Designing a nanobody against a bacterial DUF4129 protein

The surface we are covering belongs to a bacterial DUF4129 domain-containing protein. It is a patch of helices and loops, with nonpolar side chains set among charged and polar ones.

Here is the target: MIRRYRRWRWWQAVGLAQLRIMAIEHWDPLNVYDSPKDAAVYDPYLERAGRMLRRGKGSDSLARYLGNVRTKAMHLDESETTDELFADRVVAWYSLEAPG

And here is our starting binder, a 120-residue nanobody: QVQLQESGGGLVQAGGSLRLSCAASGSLGRIRKMGWYRQAPGKQRELVAAIIGRGGINYANSVKGRFTISRDNAANTVYLQMNSLKPEDTAVYYCNVIILIGKSRLENYWGQGTQVTVSS

The two are predicted to dock like this:
């Protein structure tokens, strides 16, 4: 079983759910932390982040993507520090938790 | 679908006040953001003020202390109270609403824009 396929299976079983929690705790541009029924709001963006991670994209690429989500999809002001710190956290988490 | 009705723009002398209103109607789902943007001739559209989630409020630095955003949740209406207006506040002001449909579908709606002109 190739590593990318194994990581994709893990993503569907646990990875997305873990990243969803991280996004609400550390990113959360729409302030959904106090609206549990809306917890999955970021899933389409997190799924693309997952694809980027499986393709080996680093923190810089992920931060640019998250910035585009913030400014273009959500029409919010740039928050480069927030997006960069979250991207760093996500890449570090993925390197530690995704199967080998 | 969602309709946005903006009102309250116009011509005012510097130092004056205006109040913008934007009423949202239609298939609203759950409103995640309501806000105001502006675009002056030759400039990019910029955030003025937004209410995000249940009450997180963001202001542009250039309007802090002069503008107040508020909303009436029962009427699905957002307001922008603009005090101490300056000529540099002259712009077309746009209402923006983001709604969440179902689990994760975000839909973005913009008003037609209302002109605010501040004369010296």
């Amino acid at each position: 079983m190739i590593r990318r396929y194994r990581r994709w299976r893990w993503w569907q079983a646990v990875g997305l759910a873990q990243l969803r929690i991280m996004a609400i705790e550390h990113w959360d541009p729409l302030n959904v932390y106090d609206s549990p029924k809306d917890a999955a709001v970021y899933d389409p963006y997190l799924e693309r982040a997952g694809r980027m991670l499986r393709r080996g994209k680093g923190s810089d690429s992920l931060a640019r993507y998250l910035g585009n989500v913030r400014t273009k999809a959500m029409h919010l002001d740039e928050s480069e520090t927030t997006d960069e710190l979250f991207a760093d956290r996500v890449v570090a988490w993925y390197s530690l938790e995704a199967p080998g | 679908q969602v309709q946005l009705q903006e009102s309250g723009g116009g011509l005012v002398q510097a130092g004056g006040s205006l109040r913008l209103s934007c009423a949202a109607s239609g298939s609203l789902g759950r409103i995640r953001k309501m806000g105001w943007y502006r675009q002056a001739p030759g400039k990019q559209r910029e955030l003025v003020a937004a209410i995000i989630g249940r009450g997180g409020i963001n202001y542009a630095n250039s309007v802090k202390g002069r503008f107040t955003i508020s909303r009436d949740n029962a009427a699905n209406t957002v307001y922008l109270q603009m005090n101490s207006l300056k000529p540099e506040d002259t712009a077309v002001y746009y209402c923006n609403v983001i709604i969440l449909i179902g689990k994760s579908r975000l839909e973005n709606y913009w008003g037609q824009g209302t002109q605010v002109t501040v004369s010296s």

Numbering runs sequentially along each chain, with no antibody scheme. On the target, one loop offers Leu30, Asn31 and Asp34, a helical stretch runs from Lys37 to Tyr45, and a third segment presents Met74, His75 and Leu76. Every structure here is a model, and every verdict on binding is a prediction drawn from the modeled interface, with nothing measured. Each variant is built on the current lead and compared with it.

Variant 1. We begin with R32G in CDR1, plus I98L and S104T in CDR3, and the design ranks far lower. Originally, the binder's Arg32 forms a salt bridge with target Asp38 and hydrogen-bonds to the backbone of Leu30 and Asn31. Binder Ile98 lies against target Met74, and binder Ser104 against target Val41 and Pro44. The variant has no reliable pose. Losing the arginine side chain is a plausible cause, but three things change at once.

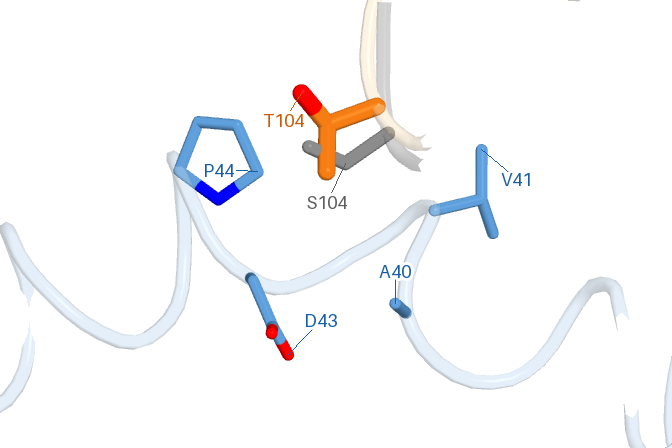
S104T near target Val41 and Pro44, with the old side chain in gray, the new one in orange and target residues in blue. Dashes in these pictures mark polar contacts in a single prediction; the description keeps to bonds found in a majority of the models.

Variant 2. With K33R in CDR1 and S104P and L106Y in CDR3, predicted affinity falls sharply. In the lead, Lys33 hydrogen-bonds to the target backbone at Met74 and His75, while Leu106 nestles against target Leu30, Val41 and Tyr45. Larger side chains and a rigid proline may fit poorly here, but the model cannot place this binder with confidence.

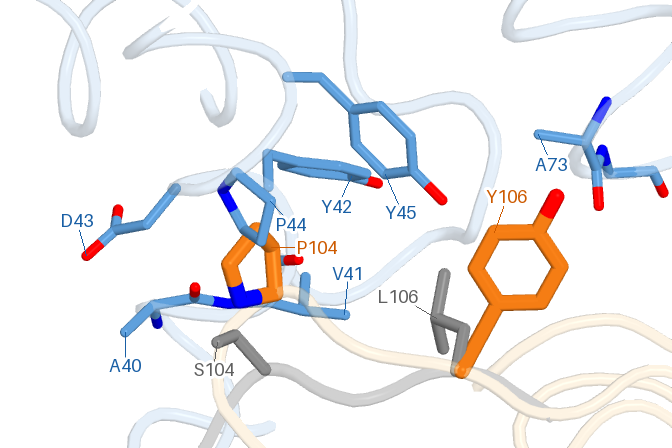
L106Y and S104P laid onto the earlier pose, near target Val41, Pro44 and Tyr45.

Variant 3. Next come I101V and N108D, both in CDR3, and the pair ranks higher. Position 101 makes no steady contact either way. Binder Asp108 keeps the asparagine's hydrogen bond to target His75, but loses its packing there and its bond to the Ala73 backbone. Binder Lys33 also loosens its hold. A carboxylate may be a better partner for histidine, though the contacts alone don't explain the gain. Both substitutions carry forward.

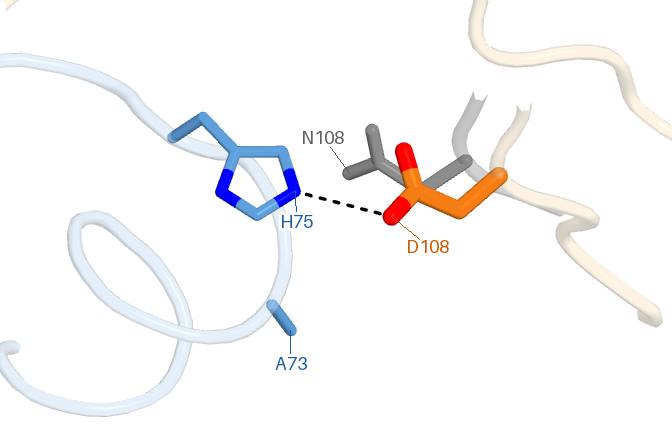
N108D beside target Ala73 and His75.

Variant 4. G56D in CDR2, with I98L and L106I in CDR3, is predicted to destabilize the complex greatly. Binder Asp56 gains a hydrogen bond to target Asn31, which glycine only grazed, and Leu98 still meets target Met74. Binder Ile106 keeps target Val41 and Tyr45 but loses Leu30. Side-chain shape may matter more here than the added bond.

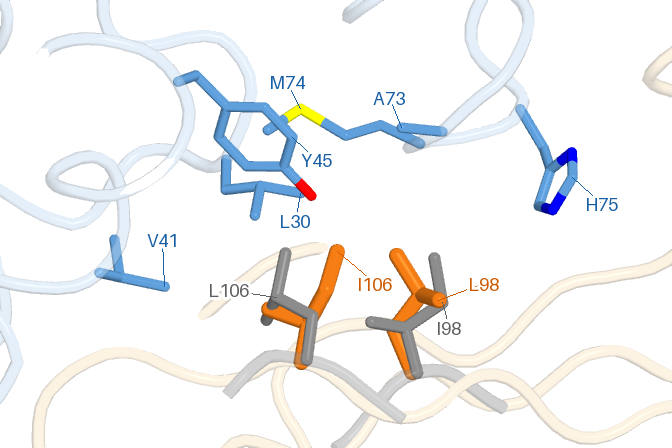
L106I and I98L among target Leu30, Val41, Tyr45 and Met74.

Variant 5. Now take I98F and D108N, both in CDR3. This design ranks far lower. The binder's new ring extends beyond target Met74 to Ala73 and His75, and its restored Asn108 still hydrogen-bonds to His75. So a wider footprint does not guarantee a better prediction.

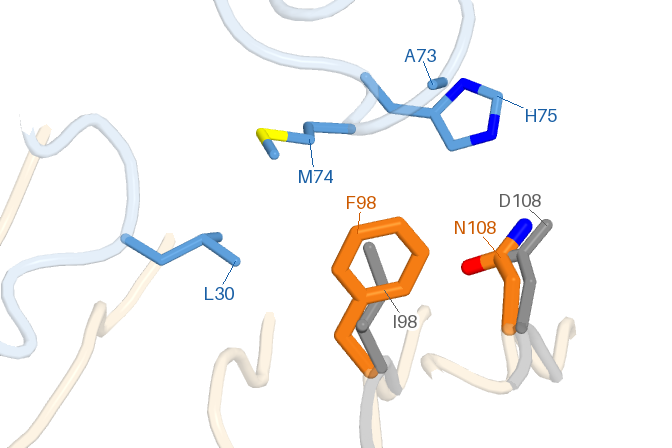
I98F and D108N near target Ala73, Met74 and His75.

Variant 6. When G55R in CDR2 accompanies I98F, predicted affinity falls. Binder Arg55, like the glycine, finds no steady partner. Phe98 again spreads over target Ala73, Met74 and His75, while binder Leu106 loses target Tyr45. Perhaps the ring unsettles the neighboring packing.

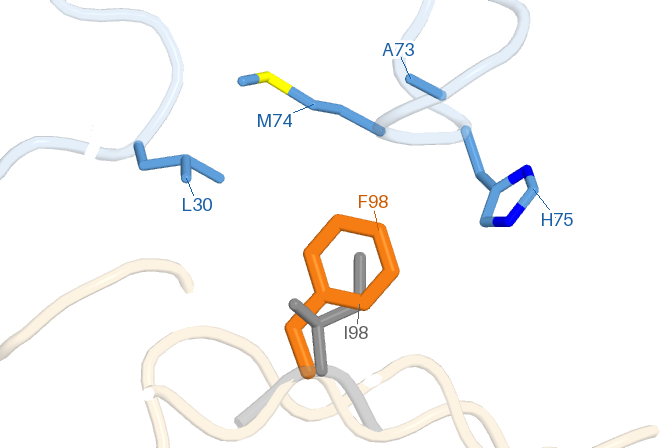
I98F with target Leu30, Ala73, Met74 and His75.

Variant 7. Three CDR3 substitutions, I98F, K103P and L106P, together rank lower. This time binder Phe98 spans target Leu30 and Met74. Binder Pro106 gives up target Leu30 and Val41, keeps Tyr45 and adds Pro44, while position 103 stays at the fringe. Binder Ser104 loses its packing, so the loop seems to rearrange at a net cost.

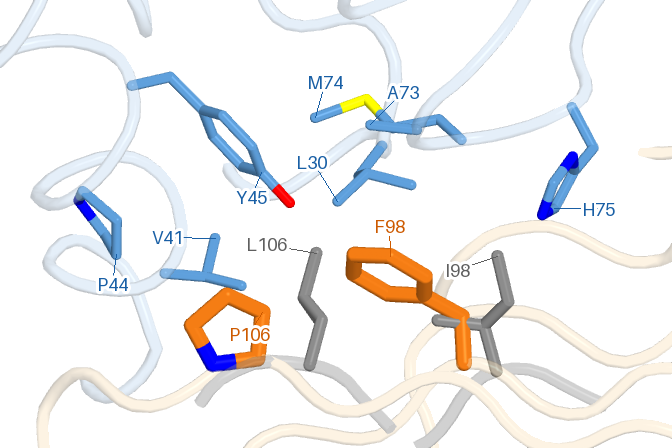
L106P and I98F near target Leu30, Pro44, Tyr45 and Met74.

Variant 8. R32I in CDR1 with L106P is predicted to destabilize the complex. Binder Ile32 trades arginine's salt bridge and hydrogen bonds for packing against target Leu30 and Asp38. Pro106 again sits on target Pro44 and Tyr45, and binder Gly53 gains a backbone hydrogen bond with target Leu30. Apparently these gains do not cover the losses.

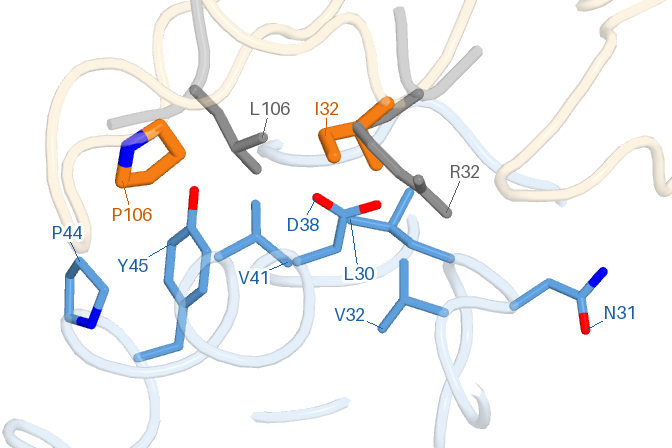
R32I and L106P with target Leu30, Asp38, Pro44 and Tyr45.

Variant 9. We try G56A and N58D in CDR2 with S104N in CDR3, and predicted affinity falls. Binder positions 56 and 104 keep much the same contacts. Position 58, which only brushed target Leu76, now puts a negative charge near target Asp77. That repulsion is a likely contributor.

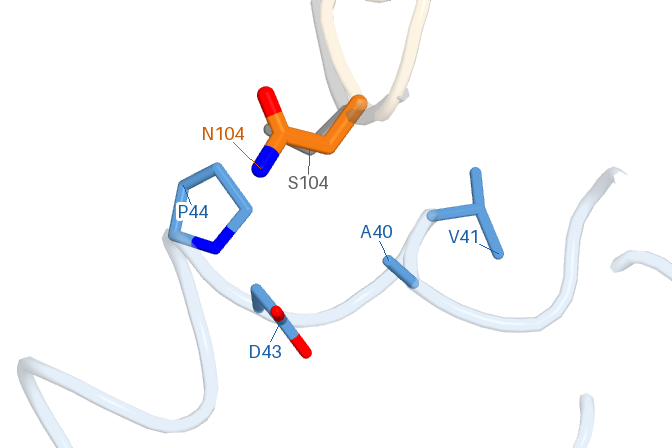
S104N near target Val41 and Pro44.

Variant 10. Combine R32I, I98F and L106P, and the design ranks higher. Binder Ile32 packs against target Leu30 and Asp38, Phe98 spans target Leu30 and Met74, and Pro106 rests on target Pro44 and Tyr45. Binder Gly53 and Arg54 gain backbone hydrogen bonds with target Leu30 and Asn31. Notice that only Phe98 separates this from variant 8, so the ring helps in this setting. It plausibly fills the space beside target Leu30 that the shorter proline vacates. Since variant 7 has ring and proline without Ile32, the three seem to work as a set. All join the current lead.

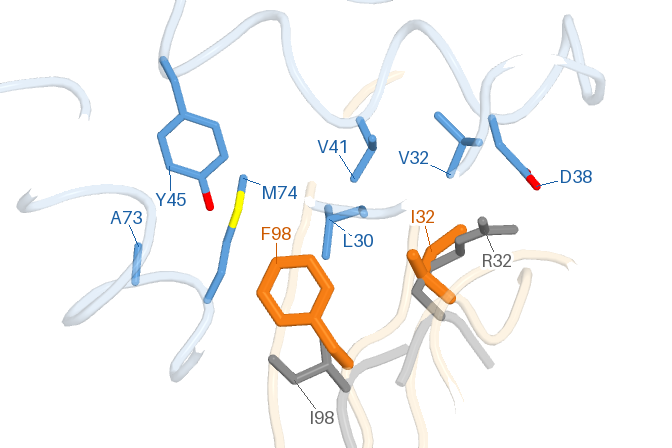
R32I and I98F around target Leu30, Asp38 and Met74.

Variant 11. K33L in CDR1, R54Q in CDR2 and P106W in CDR3 send predicted affinity steeply down. The binder adopts a different pose. Its residue 33 leaves target Leu76 for Ala92, and residue 54 loses target Asn31 and Asp34. Binder Trp106 abandons target Pro44 and Tyr45 for a patch including Ile21, Met22 and Trp93. The indole may be too large for the original site, though we cannot separate the three effects.

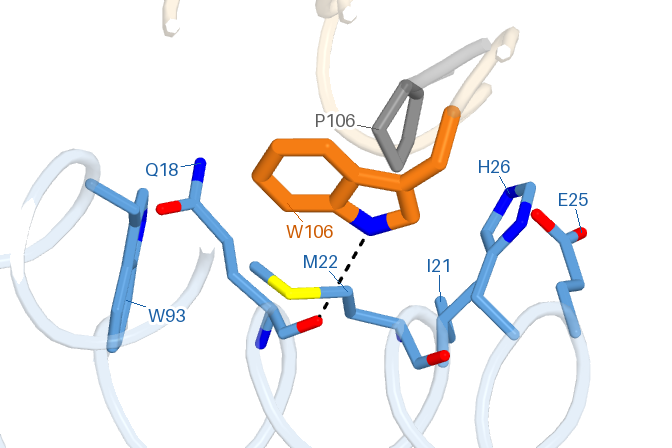
P106W near target Ile21, Met22 and Trp93, with the old binder laid onto the new pose.

Variant 12. G55R, alone in CDR2, is predicted to stabilize the complex. Glycine skimmed target Asn31, arginine only skims Asp34, and binder Arg54 loses its backbone bond to Asn31. The contacts don't account for the gain, although longer-range attraction to the aspartate could. Recall that this substitution was part of a lower-ranked pair in variant 6. Here we keep it.

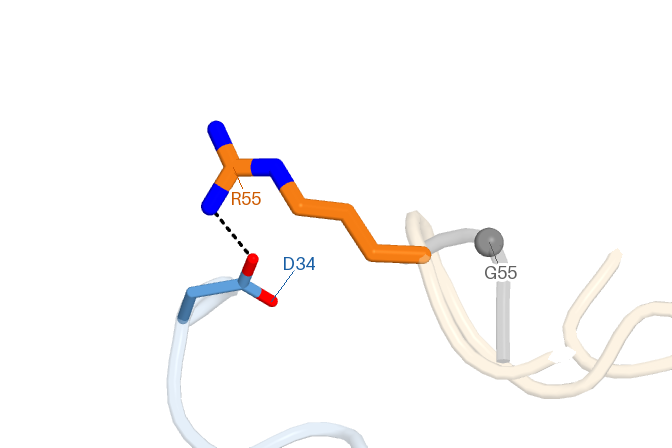
G55R near target Asp34.

Variant 13. With R30K in CDR1 and L100F in CDR3, the design ranks far lower. Binder Lys30 keeps the salt bridge to target Asp38 but loses arginine's hydrogen bond to Ser35 and its packing on Lys37. Binder Phe100 adds target Ala40 to leucine's Asp38 and Val41, while binder Ser104 loses target Ala40 and Asp43. Either lysine's more limited hydrogen bonding or crowding by the ring could be responsible.

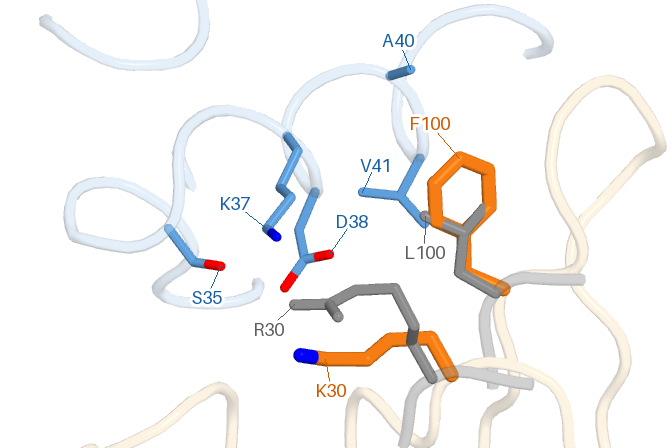
L100F and R30K near target Ser35, Asp38, Ala40 and Val41.

Variant 14. I52V, in CDR2, leaves predicted affinity essentially unchanged. The smaller valine keeps target Leu30 and the binder's backbone hydrogen bond to Asn31, but no longer packs against Asn31 or Leu76. Those outer contacts seem dispensable. The current lead retains isoleucine.

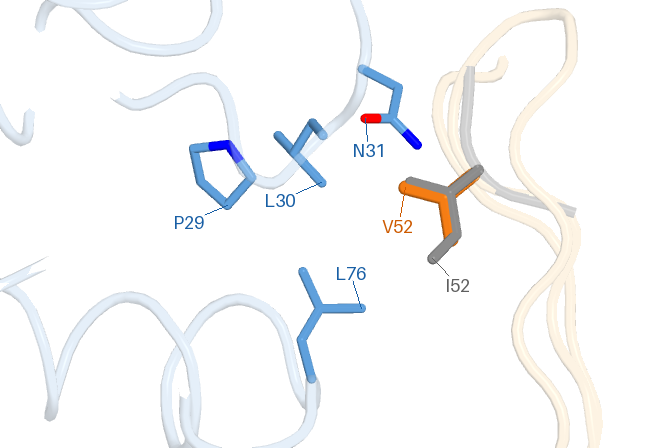
I52V among target Leu30, Asn31 and Leu76.

Variant 15. For G53D and R54Y in CDR2 with L100A in CDR3, the predicted fall in affinity is large. No dependable pose emerges. In the lead, Gly53 pairs backbone to backbone with target Leu30, Arg54 lies against target Asp34, and Leu100 covers target Asp38 and Val41. Crowding that backbone, removing a positive charge and shrinking the leucine could each do harm.

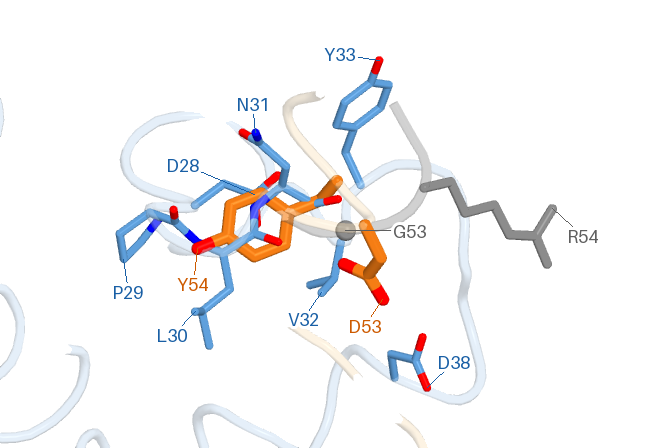
R54Y and G53D laid onto the earlier pose, near target Leu30, Asn31 and Tyr33.

Variant 16. The single CDR1 substitution I32A ranks far lower. The model no longer settles on a pose, and this time we can assign the effect to one position. Alanine presumably cannot fill the space that isoleucine occupies against target Leu30 and Asp38, which also fits the glycine in variant 1.

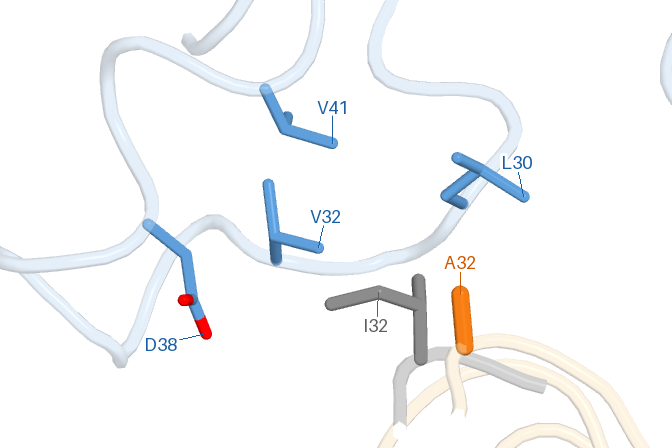
I32A near target Leu30 and Asp38.

Variant 17. R30E and I32M in CDR1, with P106Q in CDR3, are predicted to destabilize the complex severely. Binder Glu30 forms a salt bridge with target Lys37, but now faces Asp38 with a like charge. Binder Met32 slips from target Leu30 toward Val41. Gln106 keeps proline's partners and adds hydrogen bonds to target Tyr45 and the Val41 backbone, which apparently cannot compensate.

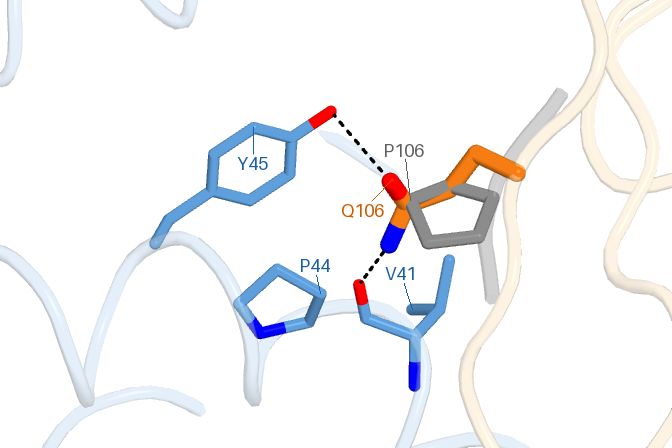
P106Q with target Val41, Pro44 and Tyr45.

Variant 18. With F98L alone in CDR3, predicted affinity falls. Leucine still reaches target Leu30 but loses Met74, and binder Lys33 lets go of target Leu76. In this arrangement, it seems to take the larger ring to span both nonpolar residues.

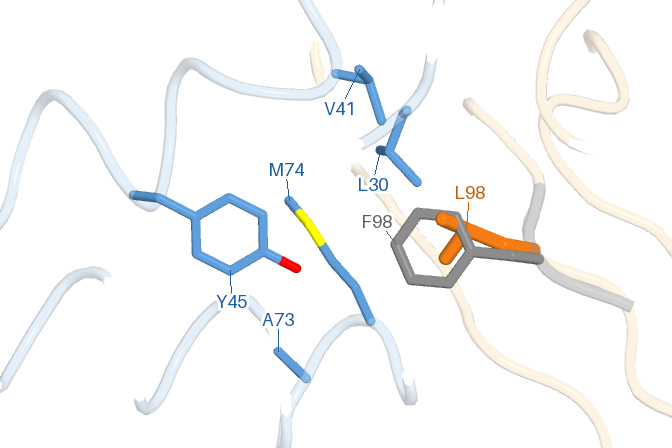
F98L near target Leu30 and Met74.

Variant 19. I32N in CDR1, with S104R and D108T in CDR3, ranks far lower. Binder Asn32 still touches target Leu30 and hydrogen-bonds to its backbone, but loses Asp38. Arg104 gives up serine's packing on target Ala40 and Asp43, and Thr108 loses the hydrogen bond to target His75. The damage may well be shared.

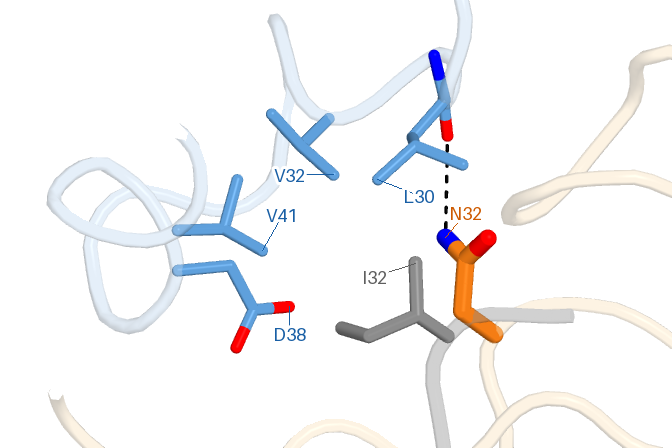
I32N near target Leu30 and Asp38.

The best design overall is variant 12, which carries R32I, G55R, I98F, I101V, L106P and N108D. It ranks far higher than the start, and its interface is modeled with confidence.

Its sequence is: QVQLQESGGGLVQAGGSLRLSCAASGSLGRIIKMGWYRQAPGKQRELVAAIIGRRGINYANSVKGRFTISRDNAANTVYLQMNSLKPEDTAVYYCNVFILVGKSRPEDYWGQGTQVTVSS

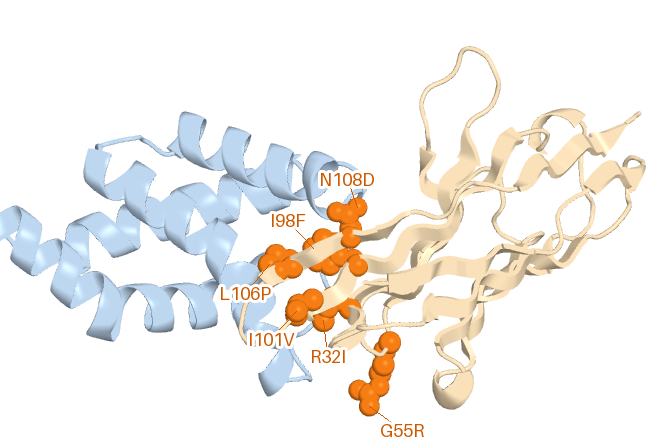
The final complex, with the target in pale blue, the binder in pale orange and the side chains that differ from the start as orange spheres.

So what does this target want? The predictions favor nonpolar packing around its Leu30. That means a substantial side chain such as isoleucine at binder position 32, and phenylalanine at 98 reaching across to target Met74, accompanied by proline at 106 against target Pro44 and Tyr45. Either isoleucine or valine serves at binder position 52, and arginine is favored at 55 in this setting.

Around that core, the best model keeps binder Arg30 paired with target Asp38, Gly53 against the target's Leu30 backbone, Arg54 by target Asp34, Leu100 on target Val41 and a small serine at 104. Binder Lys33, Asp108 and the framework residues Tyr37 and Trp110 hold the target's Met74 to Leu76 segment.

The clearest things to avoid are a tiny side chain at binder position 32 and a smaller one in place of Phe98. More tentatively, because these changes came in groups, the predictions discourage large aromatics at 100 or 106 and acidic residues facing target Asp38 or Asp77. Above all, they favor neighboring side chains that fit together, even when the same substitutions rank lower in other combinations.